The target is a DUF6881 domain-containing protein from Streptomyces, and the sequence used here may be one domain of it: MERAKFVEYWKVDWLHDFQNEPTRFYSEIGHDGYEVRKIQHYRDGRRLKADEFHESAEIGLSEIPVGAIEDVASQPDFAACLINREEFEQAWQSASWSTGVSGSPSKET

The starting binder is a nanobody (VHH) of 122 residues: EVQLVESGGGLVQPGGSLTLSCAASGFTFSDYAMAWYRQAPGKKRELVAGIFPTGSTHYADSVKGRFTISRDNAKNSVYLQMNSLRAEDTAVYYCAALTYIRILLGKPSPYWGQGTLVTVSS

Residues are numbered sequentially along each chain, not by an antibody scheme. All structures and outcomes described here are computed predictions, and none has been checked by experiment.

The site combines strand residues of the target (Trp14, Phe25, Lys38, Phe78), a loop running from Ser62 to Gly67, and a helix bearing Asp71 and Val72. The binder's CDR3 covers much of it. Tyr100 lies against the helix, Ile101, Leu104 and Leu105 meet the aromatic strand residues, and Ile103 and Pro108 rest on the loop. Binder Leu47 in the framework and Phe52 and His58 in CDR2 also line that loop, while Thr54 reaches target Asp71. Each design is made from and compared with the best one so far, called the reference.

The His58Phe variant of the binder gains predicted affinity. Histidine at this CDR2 position rests on target Pro65, whereas phenylalanine reaches Ile64 as well. Both target residues are nonpolar, so a hydrocarbon ring probably suits them better than the polar imidazole. This design becomes the reference.

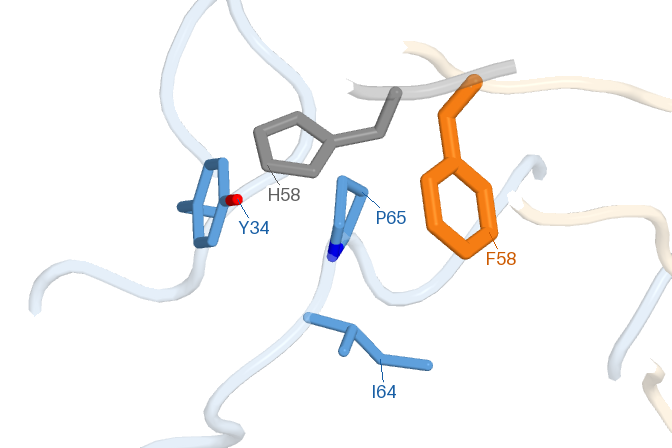
His58Phe near target Tyr34, Ile64 and Pro65, with the old side chain in gray, the new one in orange and target residues in blue. Each close-up shows one of several predicted models, with close polar atoms joined by dashes; the text goes by what most predictions agree on, which may be fewer bonds.

With Asp31Asn, the modelled hold of the binder on the target is essentially unchanged. This CDR1 residue only grazes target Gln75, either as the acid or as the amide. Removing its charge appears to matter little in this setting, and the reference keeps Asp31.

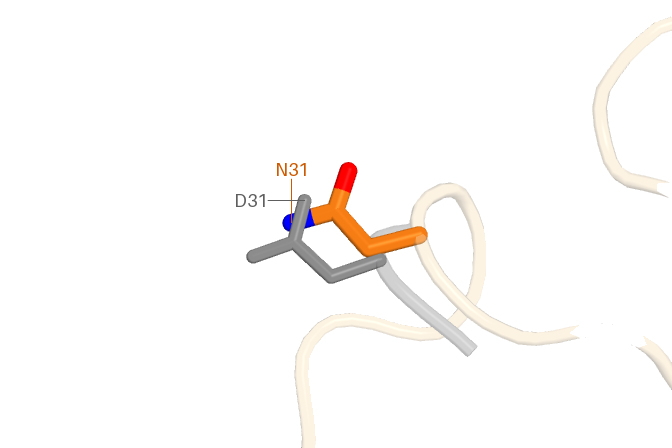
Asp31Asn, with no target residue close enough to be drawn.

Consider Gly106Leu, which is predicted to worsen binding greatly. The CDR3 glycine sits in light contact with target Lys38 and the loop from Gly60 to Glu63, and the leucine variant cannot be placed reliably on the target. There may be no room for a side chain here, or CDR3 may need a backbone shape that glycine adopts most easily. Gly106 stays.

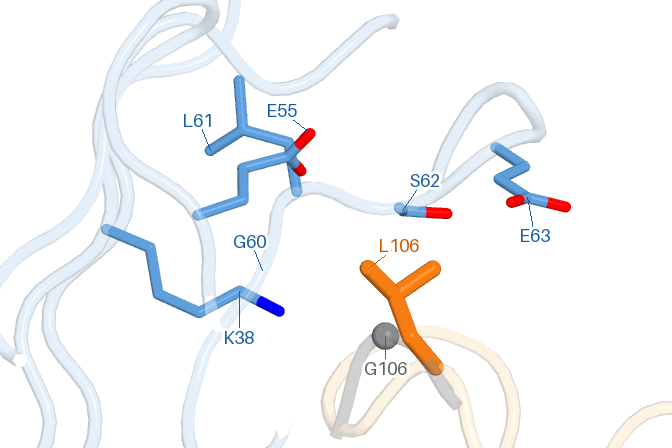
Gly106Leu beside target Lys38 and Gly60 to Glu63.

If the binder is given Tyr100Met, it is expected to bind the target better. In the reference, this CDR3 tyrosine lies against target Val66, Val72 and Gln75 and forms a hydrogen bond to the Val66 backbone. Methionine gives up that bond and rests on Asp71 and Gln75. Meanwhile, binder Thr54 gains a backbone hydrogen bond to target Asp71, and binder Leu104 reaches target Val72. The slimmer, flexible side chain may let neighboring residues settle against the helix. Met100 is carried forward.

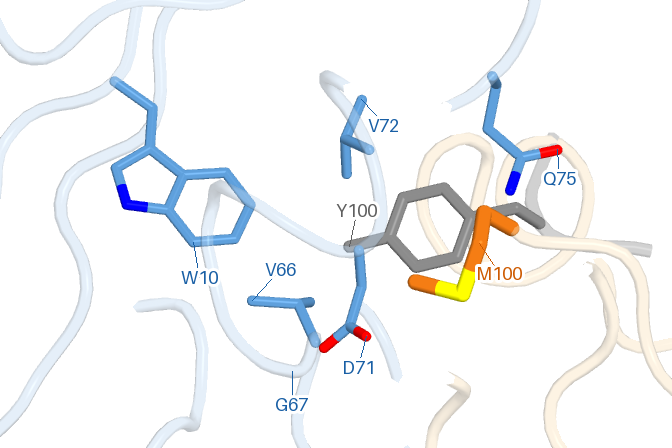
Tyr100Met among target Val66, Asp71, Val72 and Gln75.

The Asp31Asn variant of this new reference gains computed affinity. Residue 31 now makes a backbone hydrogen bond to target Gln75 with either side chain, so the contacts do not explain the gain. Losing the negative charge may count for more once CDR1 is engaged with the target. A change that is neutral in one background can evidently help in another, and Asn31 joins the reference.

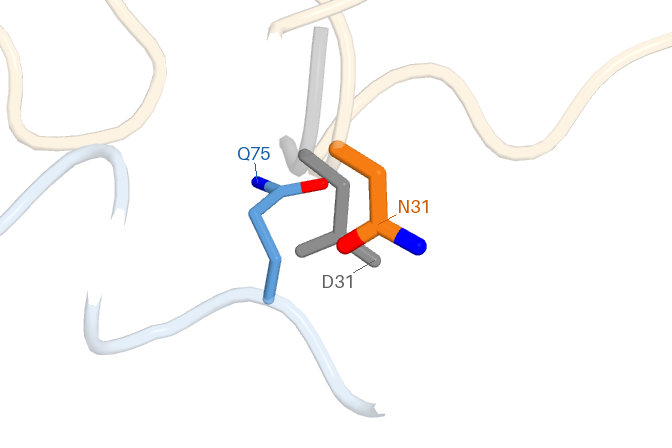
Asp31Asn next to target Gln75.

With Met100Ser, the predicted hold on the target loosens sharply. Methionine lies along target Asp71 and Gln75, while the serine variant has no dependable bound arrangement. Serine is probably too short and polar to supply the same packing surface, and the change is dropped.

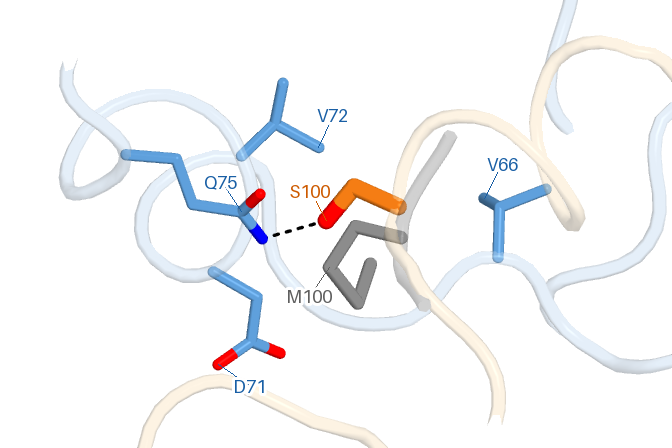
Met100Ser with target Val66, Asp71, Val72 and Gln75.

Consider Thr54Ser, which tends to leave modelled binding alone. The CDR2 threonine packs against target Glu70 and Asp71 and makes backbone and side-chain hydrogen bonds to Asp71. Serine lacks the methyl group and loses the packing but preserves the hydrogen bonding, which suggests that the hydroxyl is the more useful part. With nothing gained, Thr54 remains.

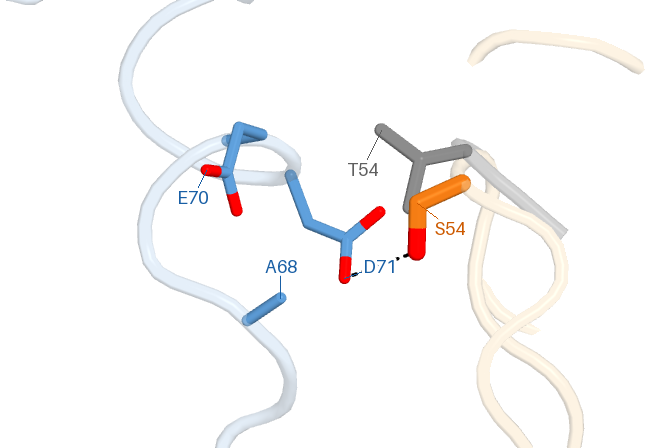
Thr54Ser near target Ala68, Glu70 and Asp71.

If the binder is given Phe52Arg, it is predicted to bind the target far worse. The CDR2 phenylalanine covers target Val66, Gly67 and Asp71, where the loop leads into the helix. Arginine could in principle pair with Asp71, yet no convincing complex emerges. This surface seems to favor a flat nonpolar ring over a flexible charged chain, and Phe52 is retained.

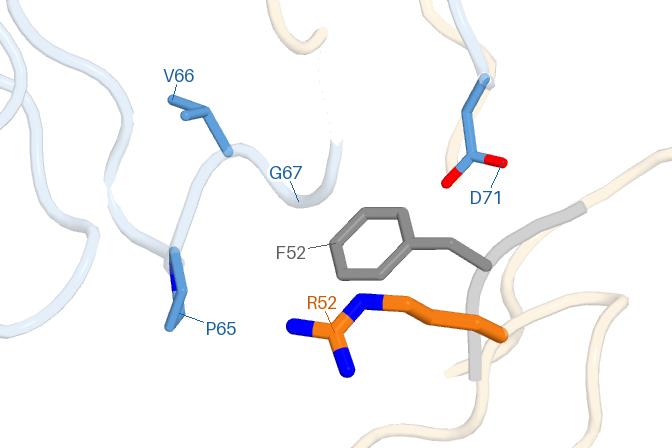
Phe52Arg with target Pro65, Val66, Gly67 and Asp71.

The Asn31Tyr variant keeps about the same predicted affinity. The backbone hydrogen bond to target Gln75 persists, the new ring meets target Pro76, and binder Phe52 picks up target Pro65. The added contact brings no clear benefit, perhaps because position 31 lies at the rim of the site. The reference keeps Asn31.

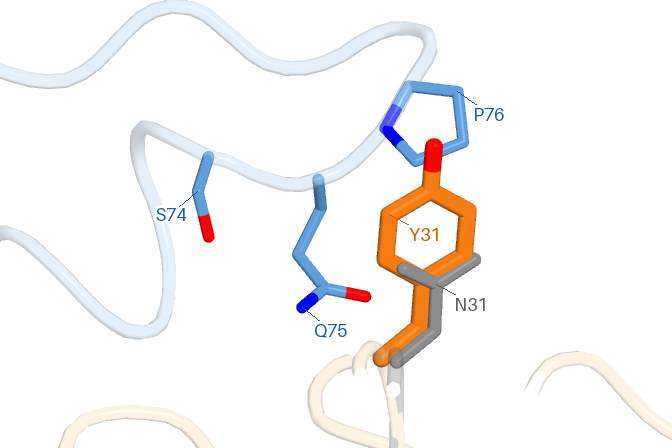
Asn31Tyr beside target Ser74, Gln75 and Pro76.

With Leu104Asp, the computed hold of the binder weakens severely. This CDR3 leucine sits against target Phe25 and Val72 and makes a backbone hydrogen bond to Lys38. The aspartate variant yields no trustworthy placement, probably because a carboxylate is costly to strip of water and bury among nonpolar residues. Leu104 stays.

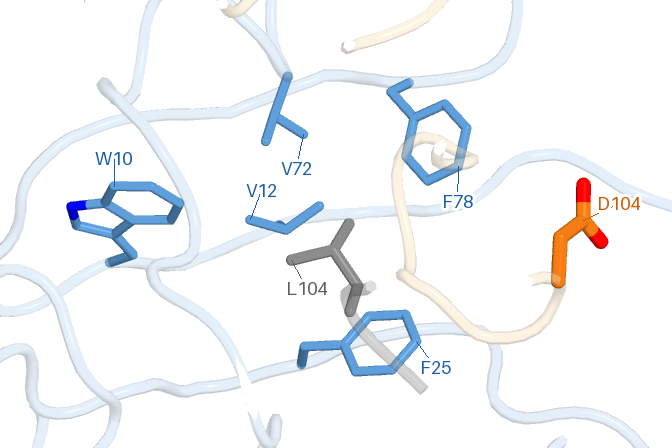
Leu104Asp, overlaid on the earlier design's pose, among target Trp10, Val12, Phe25, Val72 and Phe78.

Consider Leu105Tyr, which is expected to make binding much worse. The CDR3 leucine contacts target Pro22 and Phe25. Tyrosine keeps these, adds Trp14, Glu21 and Gln40, and forms a hydrogen bond to Glu21. However, binder Leu104 trades target Phe25 for Trp10, and binder Thr54 loses target Glu70. The larger ring appears to win its own contacts by disturbing the fit elsewhere, and the change is not kept.

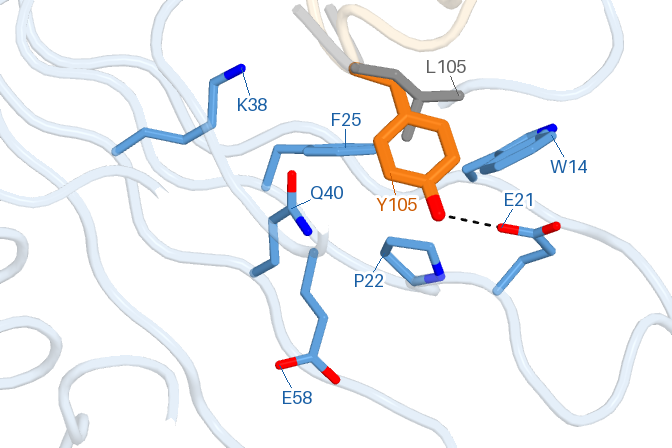
Leu105Tyr near target Trp14, Glu21, Pro22, Phe25 and Gln40.

Given Thr54His, the binder is predicted to bind the target less well. Histidine still lies against target Glu70 and Asp71 and keeps the backbone hydrogen bond, but the side-chain bond to Asp71 disappears. Together with the neutral serine design, this suggests that a small hydroxyl donor matters more here than packing does. The reference is unchanged.

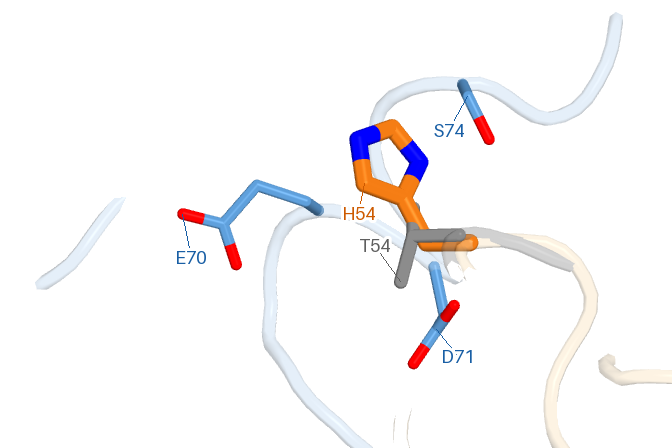
Thr54His beside target Glu70, Asp71 and Ser74.

The Leu104Tyr variant suffers a large loss of modelled affinity. Tyrosine retains target Phe25 and the backbone bond to Lys38, exchanges Val72 for Val12, Ser27 and Val66, and forms a hydrogen bond to Ser27. Next to it, binder Ile103 loses its contact with target Val66. Since aspartate also fares badly, this pocket seems to need a nonpolar side chain of moderate size. Leucine is retained.

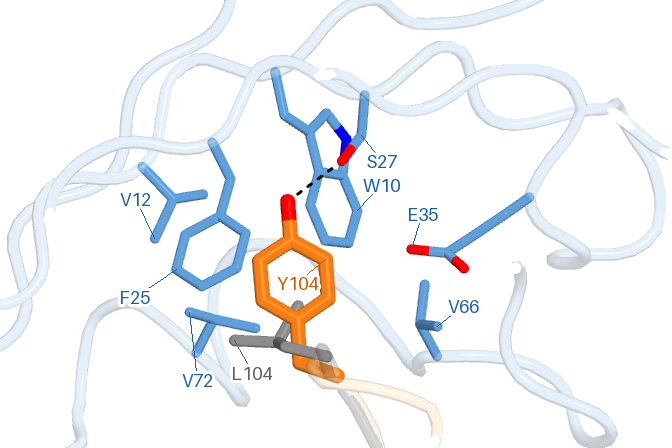
Leu104Tyr among target Val12, Phe25, Ser27, Val66 and Val72.

With Ile103Leu, the binder's hold on the target is predicted to loosen. The CDR3 isoleucine spans target Ile64 and Val66 and makes a backbone hydrogen bond to Ser62. Leucine keeps only Ile64, although binder Phe52 gains target Pro65. The side chains are isomers, so shape is the likely cause: branching next to the backbone may hold this segment in line with the target loop. Ile103 stays.

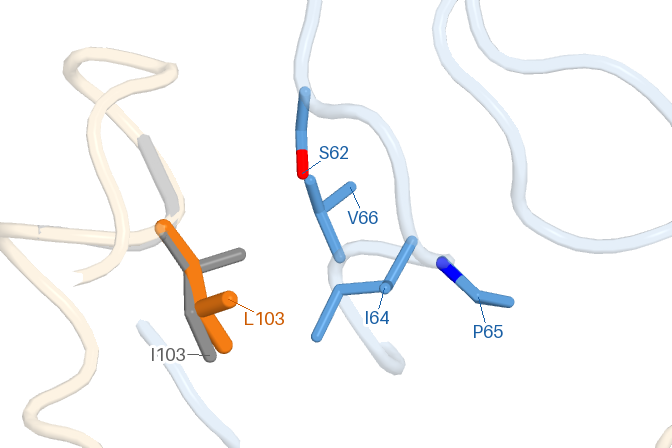
Ile103Leu along target Ser62, Ile64, Pro65 and Val66.

Consider Leu98Ile, which improves computed binding. This residue near the start of CDR3 only brushes target Ile64 before and after the change, so direct contacts do not account for the result. An effect on how the loop is supported is possible but unproven. Ile98 is carried into the reference.

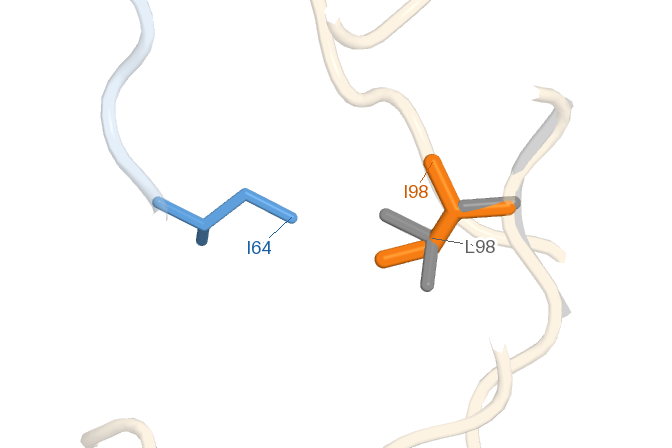
Leu98Ile near target Ile64.

If the binder is given Ser56Arg, it is expected to bind the target about as well as before. The CDR2 serine forms a hydrogen bond to target Asp71. Arginine instead leans on Ala68, without forming a salt bridge to the aspartate, and binder Leu47 loses target Ile64. The gain and losses may roughly cancel, and Ser56 remains.

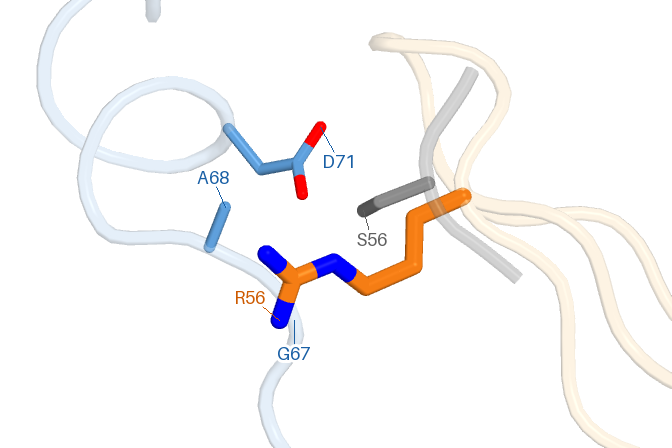
Ser56Arg with target Gly67, Ala68 and Asp71.

The Lys107Arg variant of the binder roughly keeps its predicted affinity. The CDR3 lysine just skims target Ala57, and arginine finds no lasting partner, as might be expected at a mostly exposed position. The hydrogen bond from binder Ser56 to target Asp71 is lost, again without evident cost. The reference keeps Lys107.

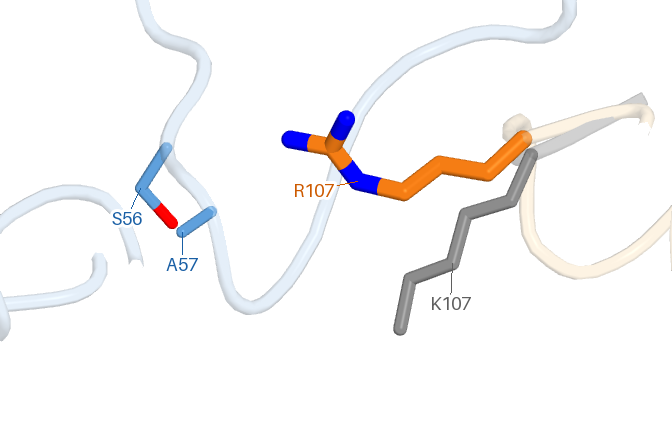
Lys107Arg near target Ser56 and Ala57.

With Met100Tyr, which restores the starting residue, the modelled hold on the target loosens greatly. Tyrosine contacts target Val72 in addition to Asp71 and Gln75. Yet binder Pro53, Thr54 and Leu104 lose their packing against target Asp71, Glu70 and Val72, respectively. This supports the inference that the bulky ring keeps other binder residues away from the helix. Met100 stays.

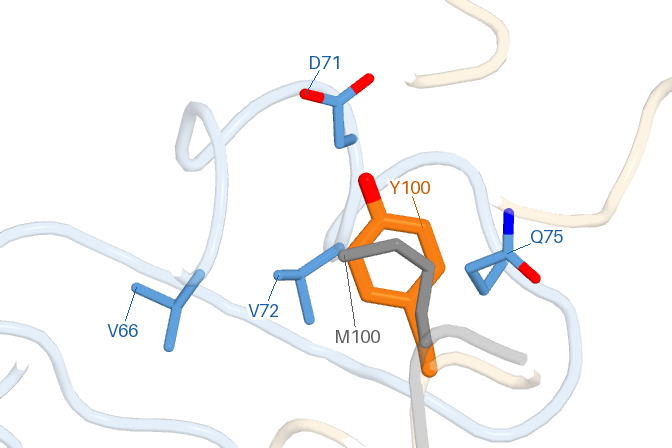
Met100Tyr among target Val66, Asp71, Val72 and Gln75.

Consider Pro53Ala, which is predicted to worsen binding. The CDR2 proline rests on target Asp71, whereas alanine makes no consistent contact, and binder Thr54 also loses target Glu70. Proline probably supplies both a packing surface and a restrained backbone that presents CDR2 to the helix. The change is not kept.

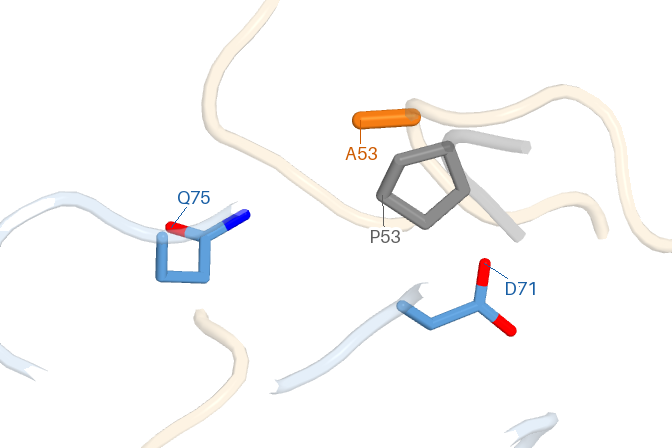
Pro53Ala beside target Asp71 and Gln75.

The best design overall is Asp31Asn/His58Phe/Leu98Ile/Tyr100Met. It is predicted to bind far better than the starting nanobody, and its interface is modelled with confidence.

Its sequence is: EVQLVESGGGLVQPGGSLTLSCAASGFTFSNYAMAWYRQAPGKKRELVAGIFPTGSTFYADSVKGRFTISRDNAKNSVYLQMNSLRAEDTAVYYCAAITMIRILLGKPSPYWGQGTLVTVSS

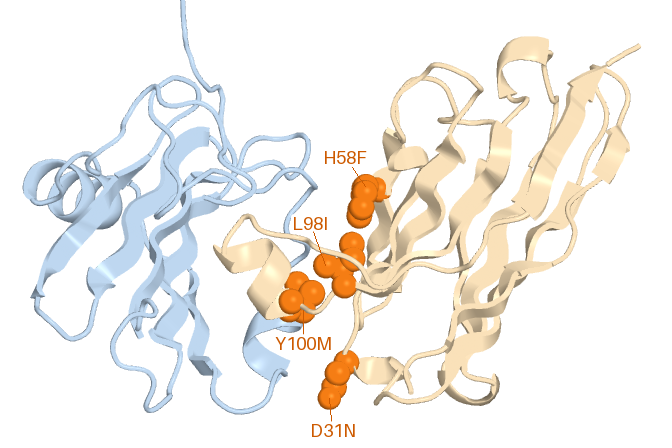
The final complex, with the target in pale blue, the binder in pale orange and the side chains that differ from the start as orange spheres.

Against this target, the predictions favor a binder whose CDR3 presents closely fitting aliphatic side chains. Binder Ile103 lies on target Ile64 and Val66, Leu104 on Phe25, Val72 and Phe78, and Leu105 on Pro22 and Phe25, with backbone hydrogen bonds tying the segment to target Ser62 and Lys38. Binder Ile101 also meets the aromatic cluster, although no design tests it. Around this core, the predictions prefer methionine to tyrosine or serine at binder position 100, glycine to leucine at 106, and isoleucine to leucine at 98.

In CDR2, they favor phenylalanine at positions 52 and 58 over the target's nonpolar loop, proline at 53, and threonine or serine at 54 to form a hydrogen bond with target Asp71. Binder positions 56 and 107 tolerate arginine, and in the Met100 background an uncharged asparagine or tyrosine suits position 31. The changes to avoid are a charged residue in place of binder Phe52 or Leu104, tyrosine at 100, 104 or 105, added bulk at 106, and altered branching at 103. A larger side chain that touches more of the target is disfavored when its neighbors lose their fit.